# A nanobody against a PIN domain protein

The target is a PIN domain-containing protein from Pseudomonadota. Its site spans helices and loops, combining a hydrophobic patch, a cluster of acidic residues and several basic side chains.

Target sequence: MRVILDTNILLSGLLSPCGLPARLIDAWLDRRFVLVSHPIQIDEFRTVSRRDKIRNLVRPSEAGRLVNQIAALAEMPSRLPQVQRSRDPRDDFLLALCEAGSADRLVTGDKDDLLSLRHHGASRIVTAATFAKEIDL

Starting nanobody: QVQLAETGGGLVQPGGARTLSCAASESDFDIVAMGWYRQAPGKPRELVAEISNRDIIKYGDSLKGRFTISRDNAANTVNLQMNNLAPEDTALYYCNAAELKNTDLEEYWGQGTQVTVSS

Predicted starting complex, target first:
């Protein structure tokens, strides 16, 4: 199964090591699914992890370690199609990554705009809770 | 929603000590940080101390090492030990908590407890 984890899911995994996002990251590292990512997502993750209150809650070494794991282990499609399906460029990027990476799932937090689409092509758009249940976490 | 109950305020003499305590109500989500802010009359609210659920601590710039924060994650309580208090420490002290609700970080505030340092 080929899966995209939204940037906020990745960040939440560092903020709460016992929470569901952290368990999804561990499931990926245990090879329960293939993570699809992109250098644009890595850059977004670095930027968000350095903002304001988040910077005080996540050690730079933890953020750097996750970035290194994604860069080494995730599948990284090189070419992204043009997608304009939402008003948020970050949502359109994730949808483009769904196409380029042939993702089965796009896992996101509580973003109503993205979840309301339900699908992008063959990719189902689901919450972390729904995906965790699908893989018996 | 998370509710915060502050205790420990009051009147203290210069050079004295005080411990503030704050308890958060039970939550289905992780409270990833708790801490204290203060606001003196005519001044903006400022960070005093913050501690994460992973023991990452940050102190406000003006405290000169006189304050110590600690947290009991099982009880969802945070304590602020204040030593060598001076009149400049007179303020309304607010408990703050950050809850990670799925991927959203939401902050909650107590009603404040007054600490008054008088000569």
């Amino acid at each position: 199964m080929r899966v995209i984890l939204d940037t906020n899911i990745l960040l939440s995994g560092l903020l709460s090591p016992c929470g569901l996002p952290a368990r999804l990251i561990d499931a990926w590292l245990d090879r329960r699914f293939v993570l699809v990512s992109h250098p644009i997502q890595i850059d977004e993750f670095r930027t968000v992890s350095r903002r304001d209150k988040i910077r005080n809650l996540v050690r730079p070494s933890e953020a750097g370690r996750l970035v290194n794991q994604i860069a080494a282990l995730a599948e990284m499609p090189s070419r992204l199609p043009q997608v304009q399906r939402s008003r948020d460029p970050r949502d359109d990027f994730l949808l483009a990554l769904c196409e380029a990476g042939s993702a089965d799932r796009l896992v996101t937090g509580d973003k109503d705009d993205l979840l309301s689409l339900r699908h992008h092509g063959a990719s189902r758009i689901v919450t972390a809770a729904t995906f965790a249940k699908e893989i018996d976490l | 929603q998370v509710q915060l109950a502050e205790t420990g305020g009051g009147l203290v003499q210069p050079g004295g000590a005080r411990t503030l305590s704050c308890a958060a109500s039970e939550s289905d989500f992780d409270i990833v940080a708790m801490g204290w802010y203060r606001q003196a009359p005519g001044k903006p609210r400022e960070l005093v101390a913050e501690i994460s659920n992973r023991d990452i601590i940050k102190y406000g710039d003006s405290l000169k090492g006189r304050f110590t924060i600690s947290r009991d994650n099982a009880a969802n309580t945070v304590n602020l030990q204040m030593n060598n208090l001076a009149p400049e420490d007179t303020a309304l002290y607010y408990c703050n908590a950050a809850e990670l609700k799925n991927t959203d970080l939401e902050e909650y505030w107590g009603q404040g407890t007054q600490v008054t340092v008088s000569s």

All structures and binding changes here are computed predictions, not observations. Numbering is sequential along each chain rather than following an antibody scheme.

The binder starts with all three binding loops engaged. In CDR1, D30 hydrogen-bonds to target S16. In CDR2, R54 forms a salt bridge with target E62, and in CDR3, L100 rests on target S12 and L15.

## Polar contacts around target K53 and S16

Trial 1 changes E to N at position 50, I to V at 56, N to A at 102 and L to P at 105. In silico, predicted affinity declines sharply relative to the running best, here the starting design. The mutations remove a salt bridge to target K53 and a hydrogen bond to D110, and trim a side chain lying against target L57 and R59. No reliable pose emerges to show what replaces them.

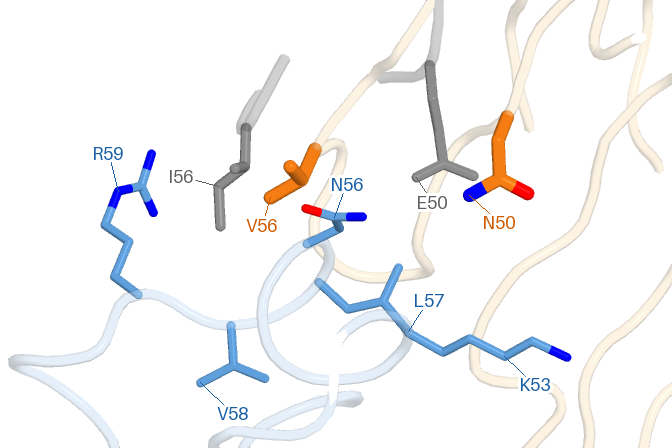
I to V at position 56 and E to N at 50 near target K53, L57 and R59, with old side chains gray, new ones orange and target residues blue. Dashes in these pictures mark polar contacts in a single prediction; only those that persist from model to model count as bonds in the text.

As for trial 2, with D to G at position 30, A to P at 33, S to G at 52 and N to T at 96, predicted binding ends up far worse. Binder D30 and N96 originally hydrogen-bond to target S16 and K53. Glycine and proline may also disturb the loops, but the variant cannot be placed with confidence.

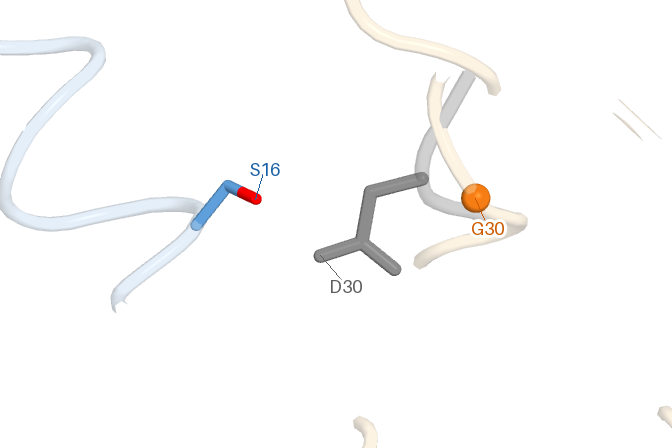
D to G at position 30 beside target S16, overlaid on the earlier pose.

With trial 3, D to P at position 30 and K to Y at 101, computed affinity falls steeply. Proline cannot keep the side-chain hydrogen bond to target S16, while binder K101 has no stable contact to lose. The new pose is uncertain, leaving the cause open.

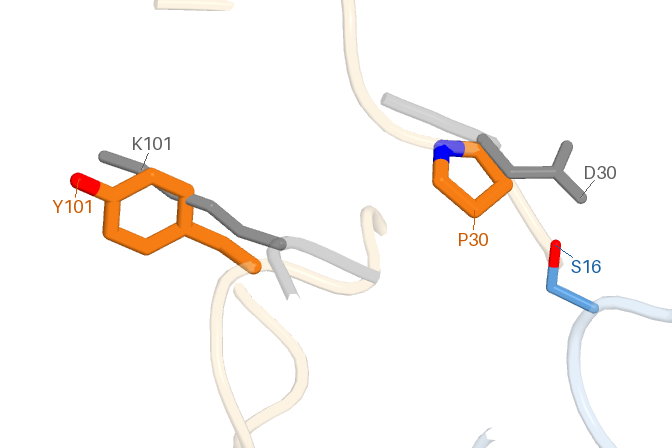
D to P at position 30 and K to Y at 101, overlaid on the earlier pose with target S16.

## CDR2 and the surface around target P17

Trial 4 changes N to A at position 53, R to W at 54 and N to K at 102. In simulations of the complex, this variant is predicted to bind more favorably than the running best, and all three mutations carry forward. W54 gives up the salt bridge to target E62 but lies against P17, V58, R59 and E62, and no longer puts a positive charge beside R59. Binder A53 meets target S16, and K102 turns a hydrogen bond with target D110 into a salt bridge. The pose also shifts, so no single mutation earns the credit.

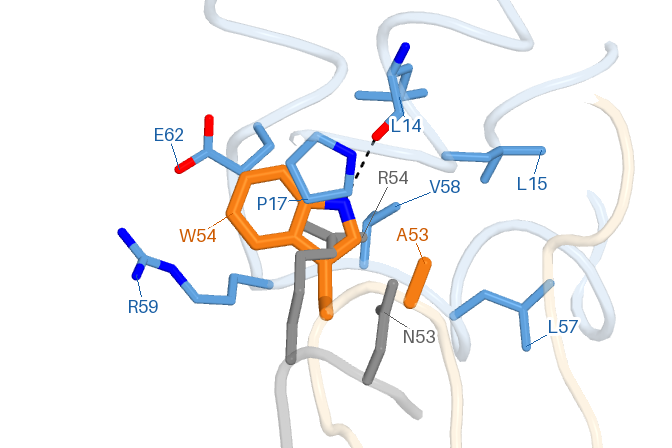
R to W at position 54 and N to A at 53 among target L14, P17, R59 and E62.

Upon W to N at position 54 and I to W at 56, in trial 5, the modelled complex forms much less readily. N54 still touches target P17 but loses the packing on V58, R59 and E62. Broader contact from binder W56 apparently fails to compensate.

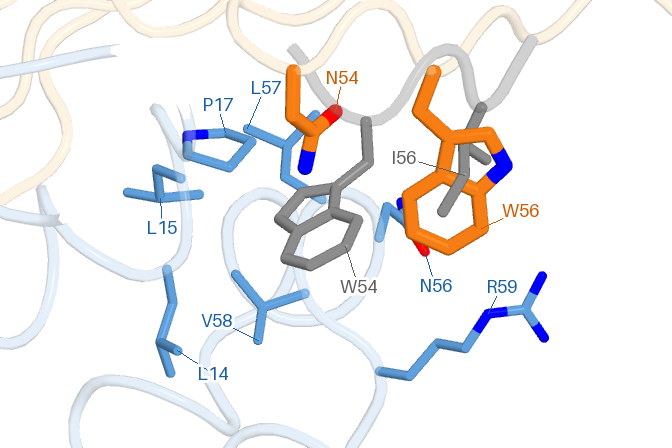
W to N at position 54 and I to W at 56 near target P17, L57, V58 and R59.

## CDR3 and its neighboring loops

Trial 6, D to L at position 30 and K to R at 102, is expected to weaken binding greatly. Binder D30 only grazes the target, and arginine retains the charge that pairs with target D110. With no dependable new pose, the contacts do not explain the loss.

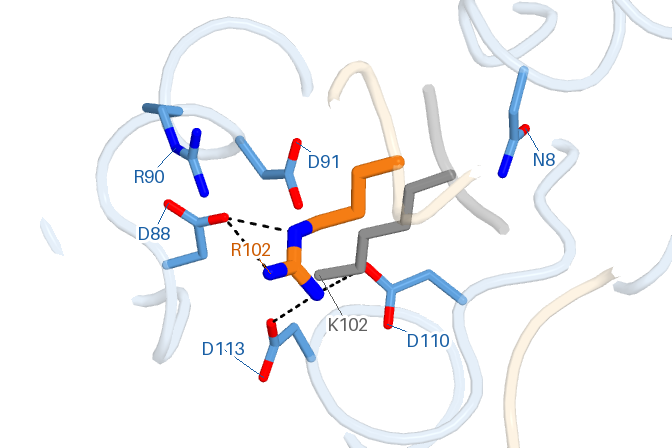
K to R at position 102 near target D88, D110 and D113.

Trial 7 changes I to F at position 56 and L to G at 100. In silico, predicted affinity drops far below that of the running best. The pose is unresolved, but glycine removes the side chain covering target L11, S12 and L15, and phenylalanine may fit poorly against target V58.

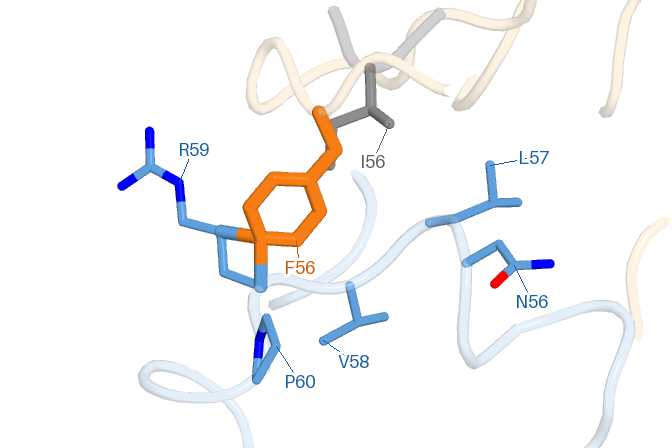
I to F at position 56 beside target L57, V58 and R59.

As for trial 8, V to L at position 32 and T to V at 103, the binder is predicted to bind much worse. Beforehand, V32 touches target L15 and L57, and T103 touches target L11 and V48. Both replacements look modest, and no trustworthy pose is available to explain the result.

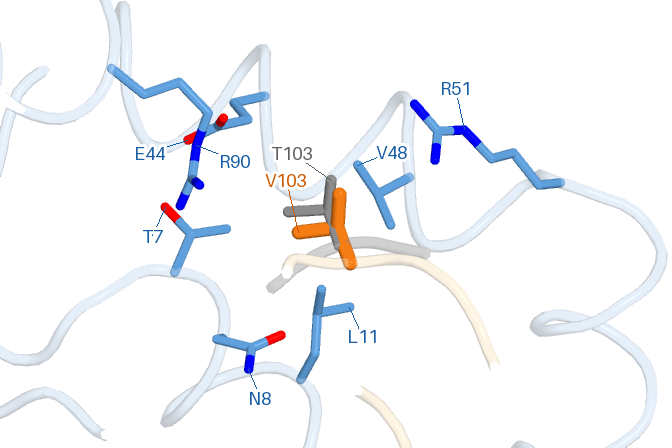
T to V at position 103 near target L11, V48 and R51.

Trial 9 combines F to L at position 29, D to P at 30, K to Y at 101 and T to H at 103. With these, predicted affinity rises, giving a new running best. Binder P30 settles against target S12, S16 and P21 as position 29 largely lets go. H103 fits against target T7, N8, E44 and V48 and hydrogen-bonds to R90, while binder Y101 makes only glancing contact. Both mutations from trial 3 are included, which suggests that their effect depends on the surrounding sequence and pose.

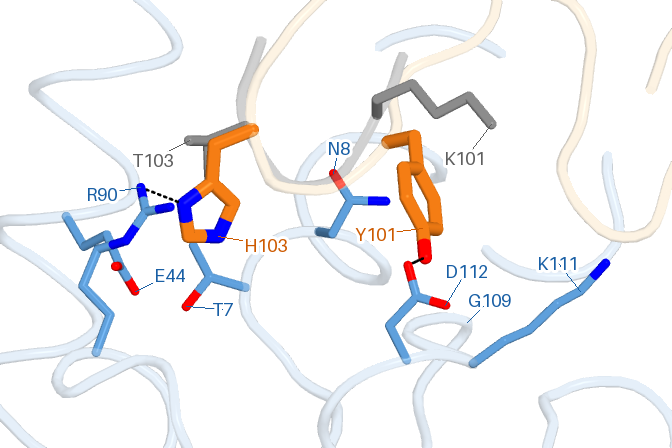
T to H at position 103 and K to Y at 101 near target N8, E44, R90 and K111.

Trial 10 changes E to L at position 50 and Y to K at 101. In simulations, the variant is predicted to bind far less favorably than the running best. L50 touches target K53 but offers no complementary charge, and K101 loses tyrosine's light contact with the target's G109 to D112 loop. Either change could contribute.

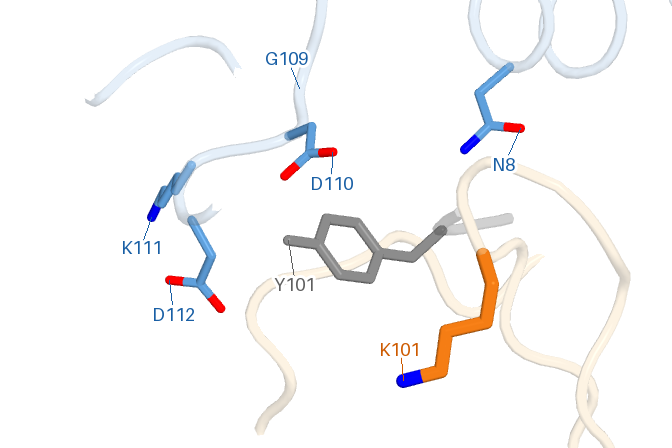
Y to K at position 101 beside target N8 and G109 to D112.

Upon D to E at position 28 and L to Y at 100, in trial 11, the complex is predicted to form more readily, and both mutations are kept. Position 28 loses its salt bridge to target K111, but Y100 extends beyond target N8 and L11 to L15, V48 and I54, plausibly covering the hydrophobic patch better. Nearby, binder Y101 gains a hydrogen bond to the target K111 backbone, and K102 pairs with target D112.

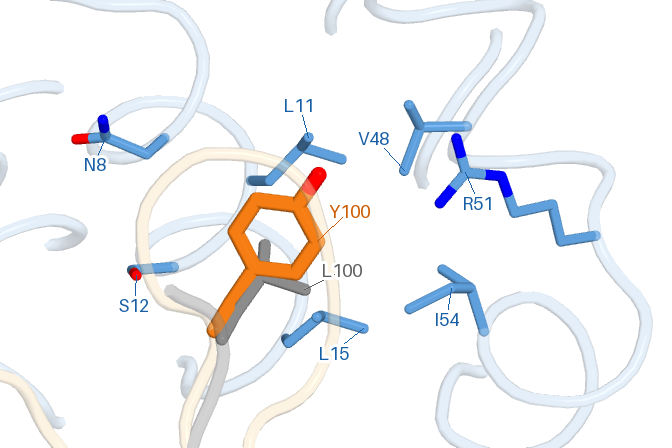
L to Y at position 100 among target L11, L15, V48 and I54.

Trial 12, Y to R at position 101 and H to L at 103, is expected to weaken binding severely. R101 loses tyrosine's hold on target G109 to K111. L103 packs against the target but cannot reproduce histidine's hydrogen bonds to the acidic E44, D88 and D91 there.

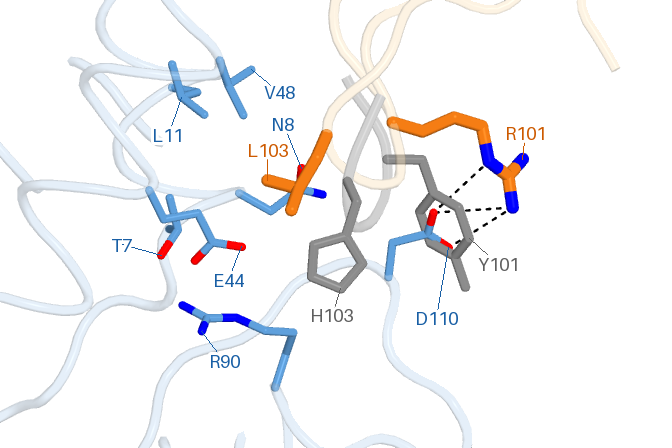
H to L at position 103 and Y to R at 101 near target E44, V48, R90 and D110.

## The hydrophobic patch and its borders

Trial 13 changes E to D at position 28, I to S at 56 and Y to G at 100. In silico, predicted affinity declines greatly. No convincing pose results, but stripping the ring from the target's hydrophobic patch and the isoleucine from target V58 is a likely cause.

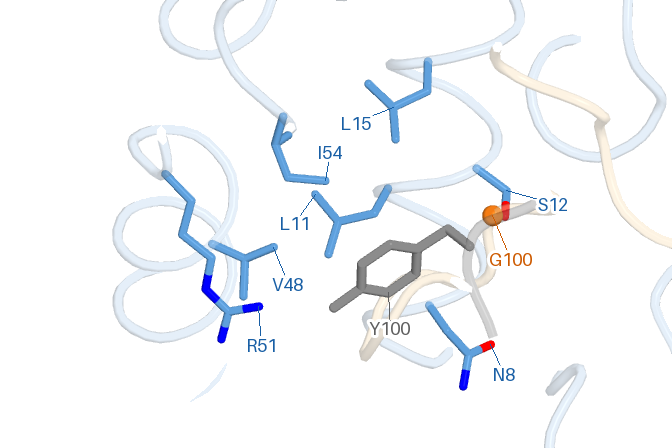
Y to G at position 100, overlaid on the earlier pose with target L11, L15, V48 and I54.

As for trial 14, W to R at position 54, Y to L at 100 and H to L at 103, predicted binding ends up about the same, and the running best stays. R54 restores the salt bridge to target E62, and both leucines keep some packing. Since L103 is tolerated here, losing Y101 becomes the likelier problem in trial 12, though no variant isolates it.

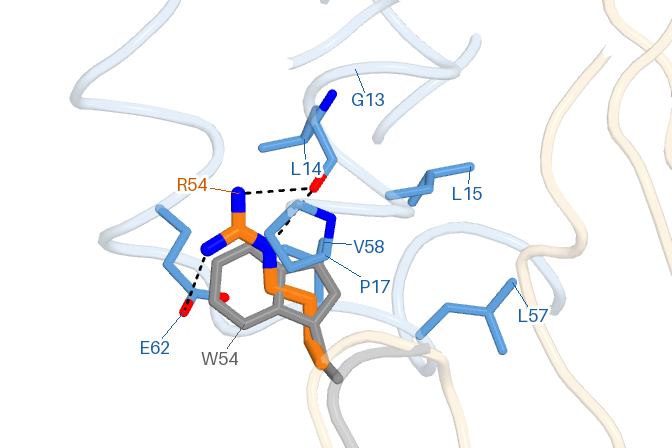
W to R at position 54 near target L14, P17, V58 and E62.

With trial 15, P to Y at position 30, V to P at 32 and A to I at 33, modelled affinity falls a long way. The mutations replace the residues resting on target S12, L15, S16, G19 and P21. CDR1 may be crowded or distorted, but the pose is too uncertain to tell.

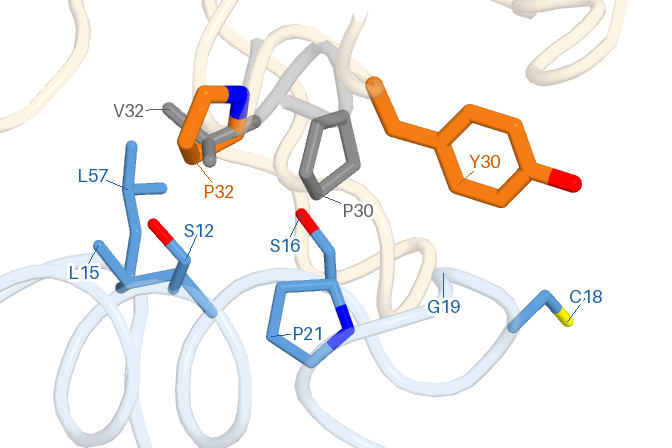
P to Y at position 30 and V to P at 32 near target S12, L15, S16 and P21.

Trial 16 changes P to A at position 30 and L to F at 105. In simulations, the variant is predicted to bind much less favorably than the running best. A30 only brushes the surface that proline covers, while F105 keeps leucine's partners, target K53, I54 and L57. Binder H103 also loses hydrogen bonds to target E44 and D91, so either loop could be responsible.

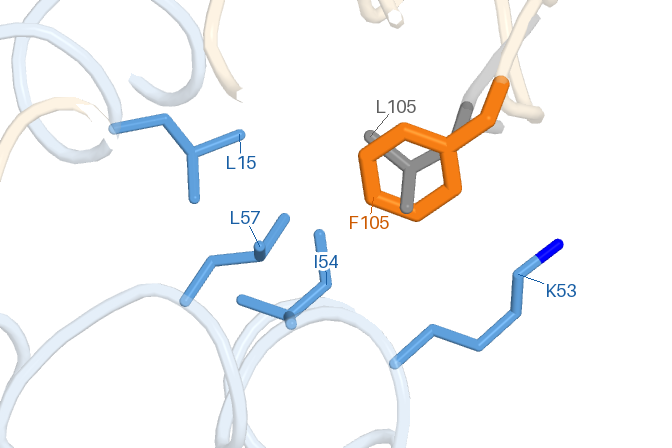
L to F at position 105 beside target K53, I54 and L57.

Upon V to A at position 32, A to H at 53, W to V at 54 and H to D at 103, in trial 17, the computed complex forms far less readily. V54 loses the hydrogen bond to target L14 and much of tryptophan's packing. D103 gains a salt bridge to target R90 but brings negative charge toward the acidic cluster. These costs seem to outweigh the new contacts of H53 around target S16.

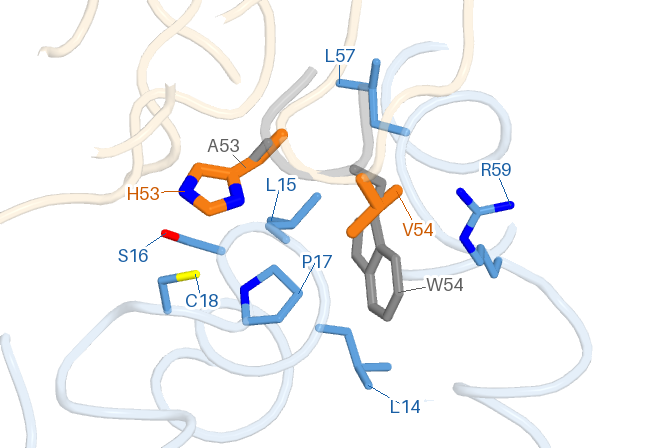
W to V at position 54 and A to H at 53 near target L14, S16, P17 and R59.

## The whole interface

The best design carries the mutations of trials 4, 9 and 11. It has a confidently modelled interface and is predicted to bind far better than the start.

Final sequence: QVQLAETGGGLVQPGGARTLSCAASESELPIVAMGWYRQAPGKPRELVAEISAWDIIKYGDSLKGRFTISRDNAANTVNLQMNNLAPEDTALYYCNAAEYYKHDLEEYWGQGTQVTVSS

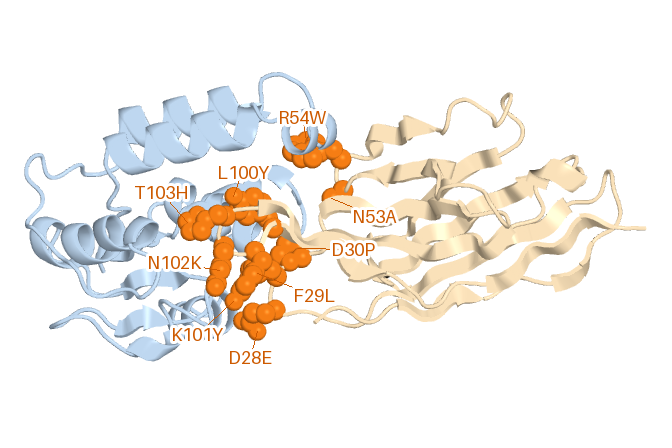
The final complex, with the target pale blue, the binder pale orange and side chains that differ from the start as orange spheres.

Because the mutations come in groups, each positional preference is an inference. In CDR3, the predictions favor tyrosine or leucine at 100 over the hydrophobic patch, tyrosine at 101 against target G109 to K111, and lysine at 102 beside target D110, D112 and D113. Histidine at 103 suits the acidic cluster, although leucine is tolerated in one combination. The unchanged binder residues D104 and E107 pair with target R51 and K53, while L105 covers target I54 and L57.

In the other loops, the predictions favor proline at 30 in this setting, valine at 32 on target L15, and isoleucine at 56 on target V58. Position 54 does best with a long side chain, tryptophan or arginine, that both packs and hydrogen-bonds to the target L14 backbone. The predictions disfavor combinations that put a short side chain at 54, glycine at 100 or an acid at 103, or that swap an established Y101 for a basic residue.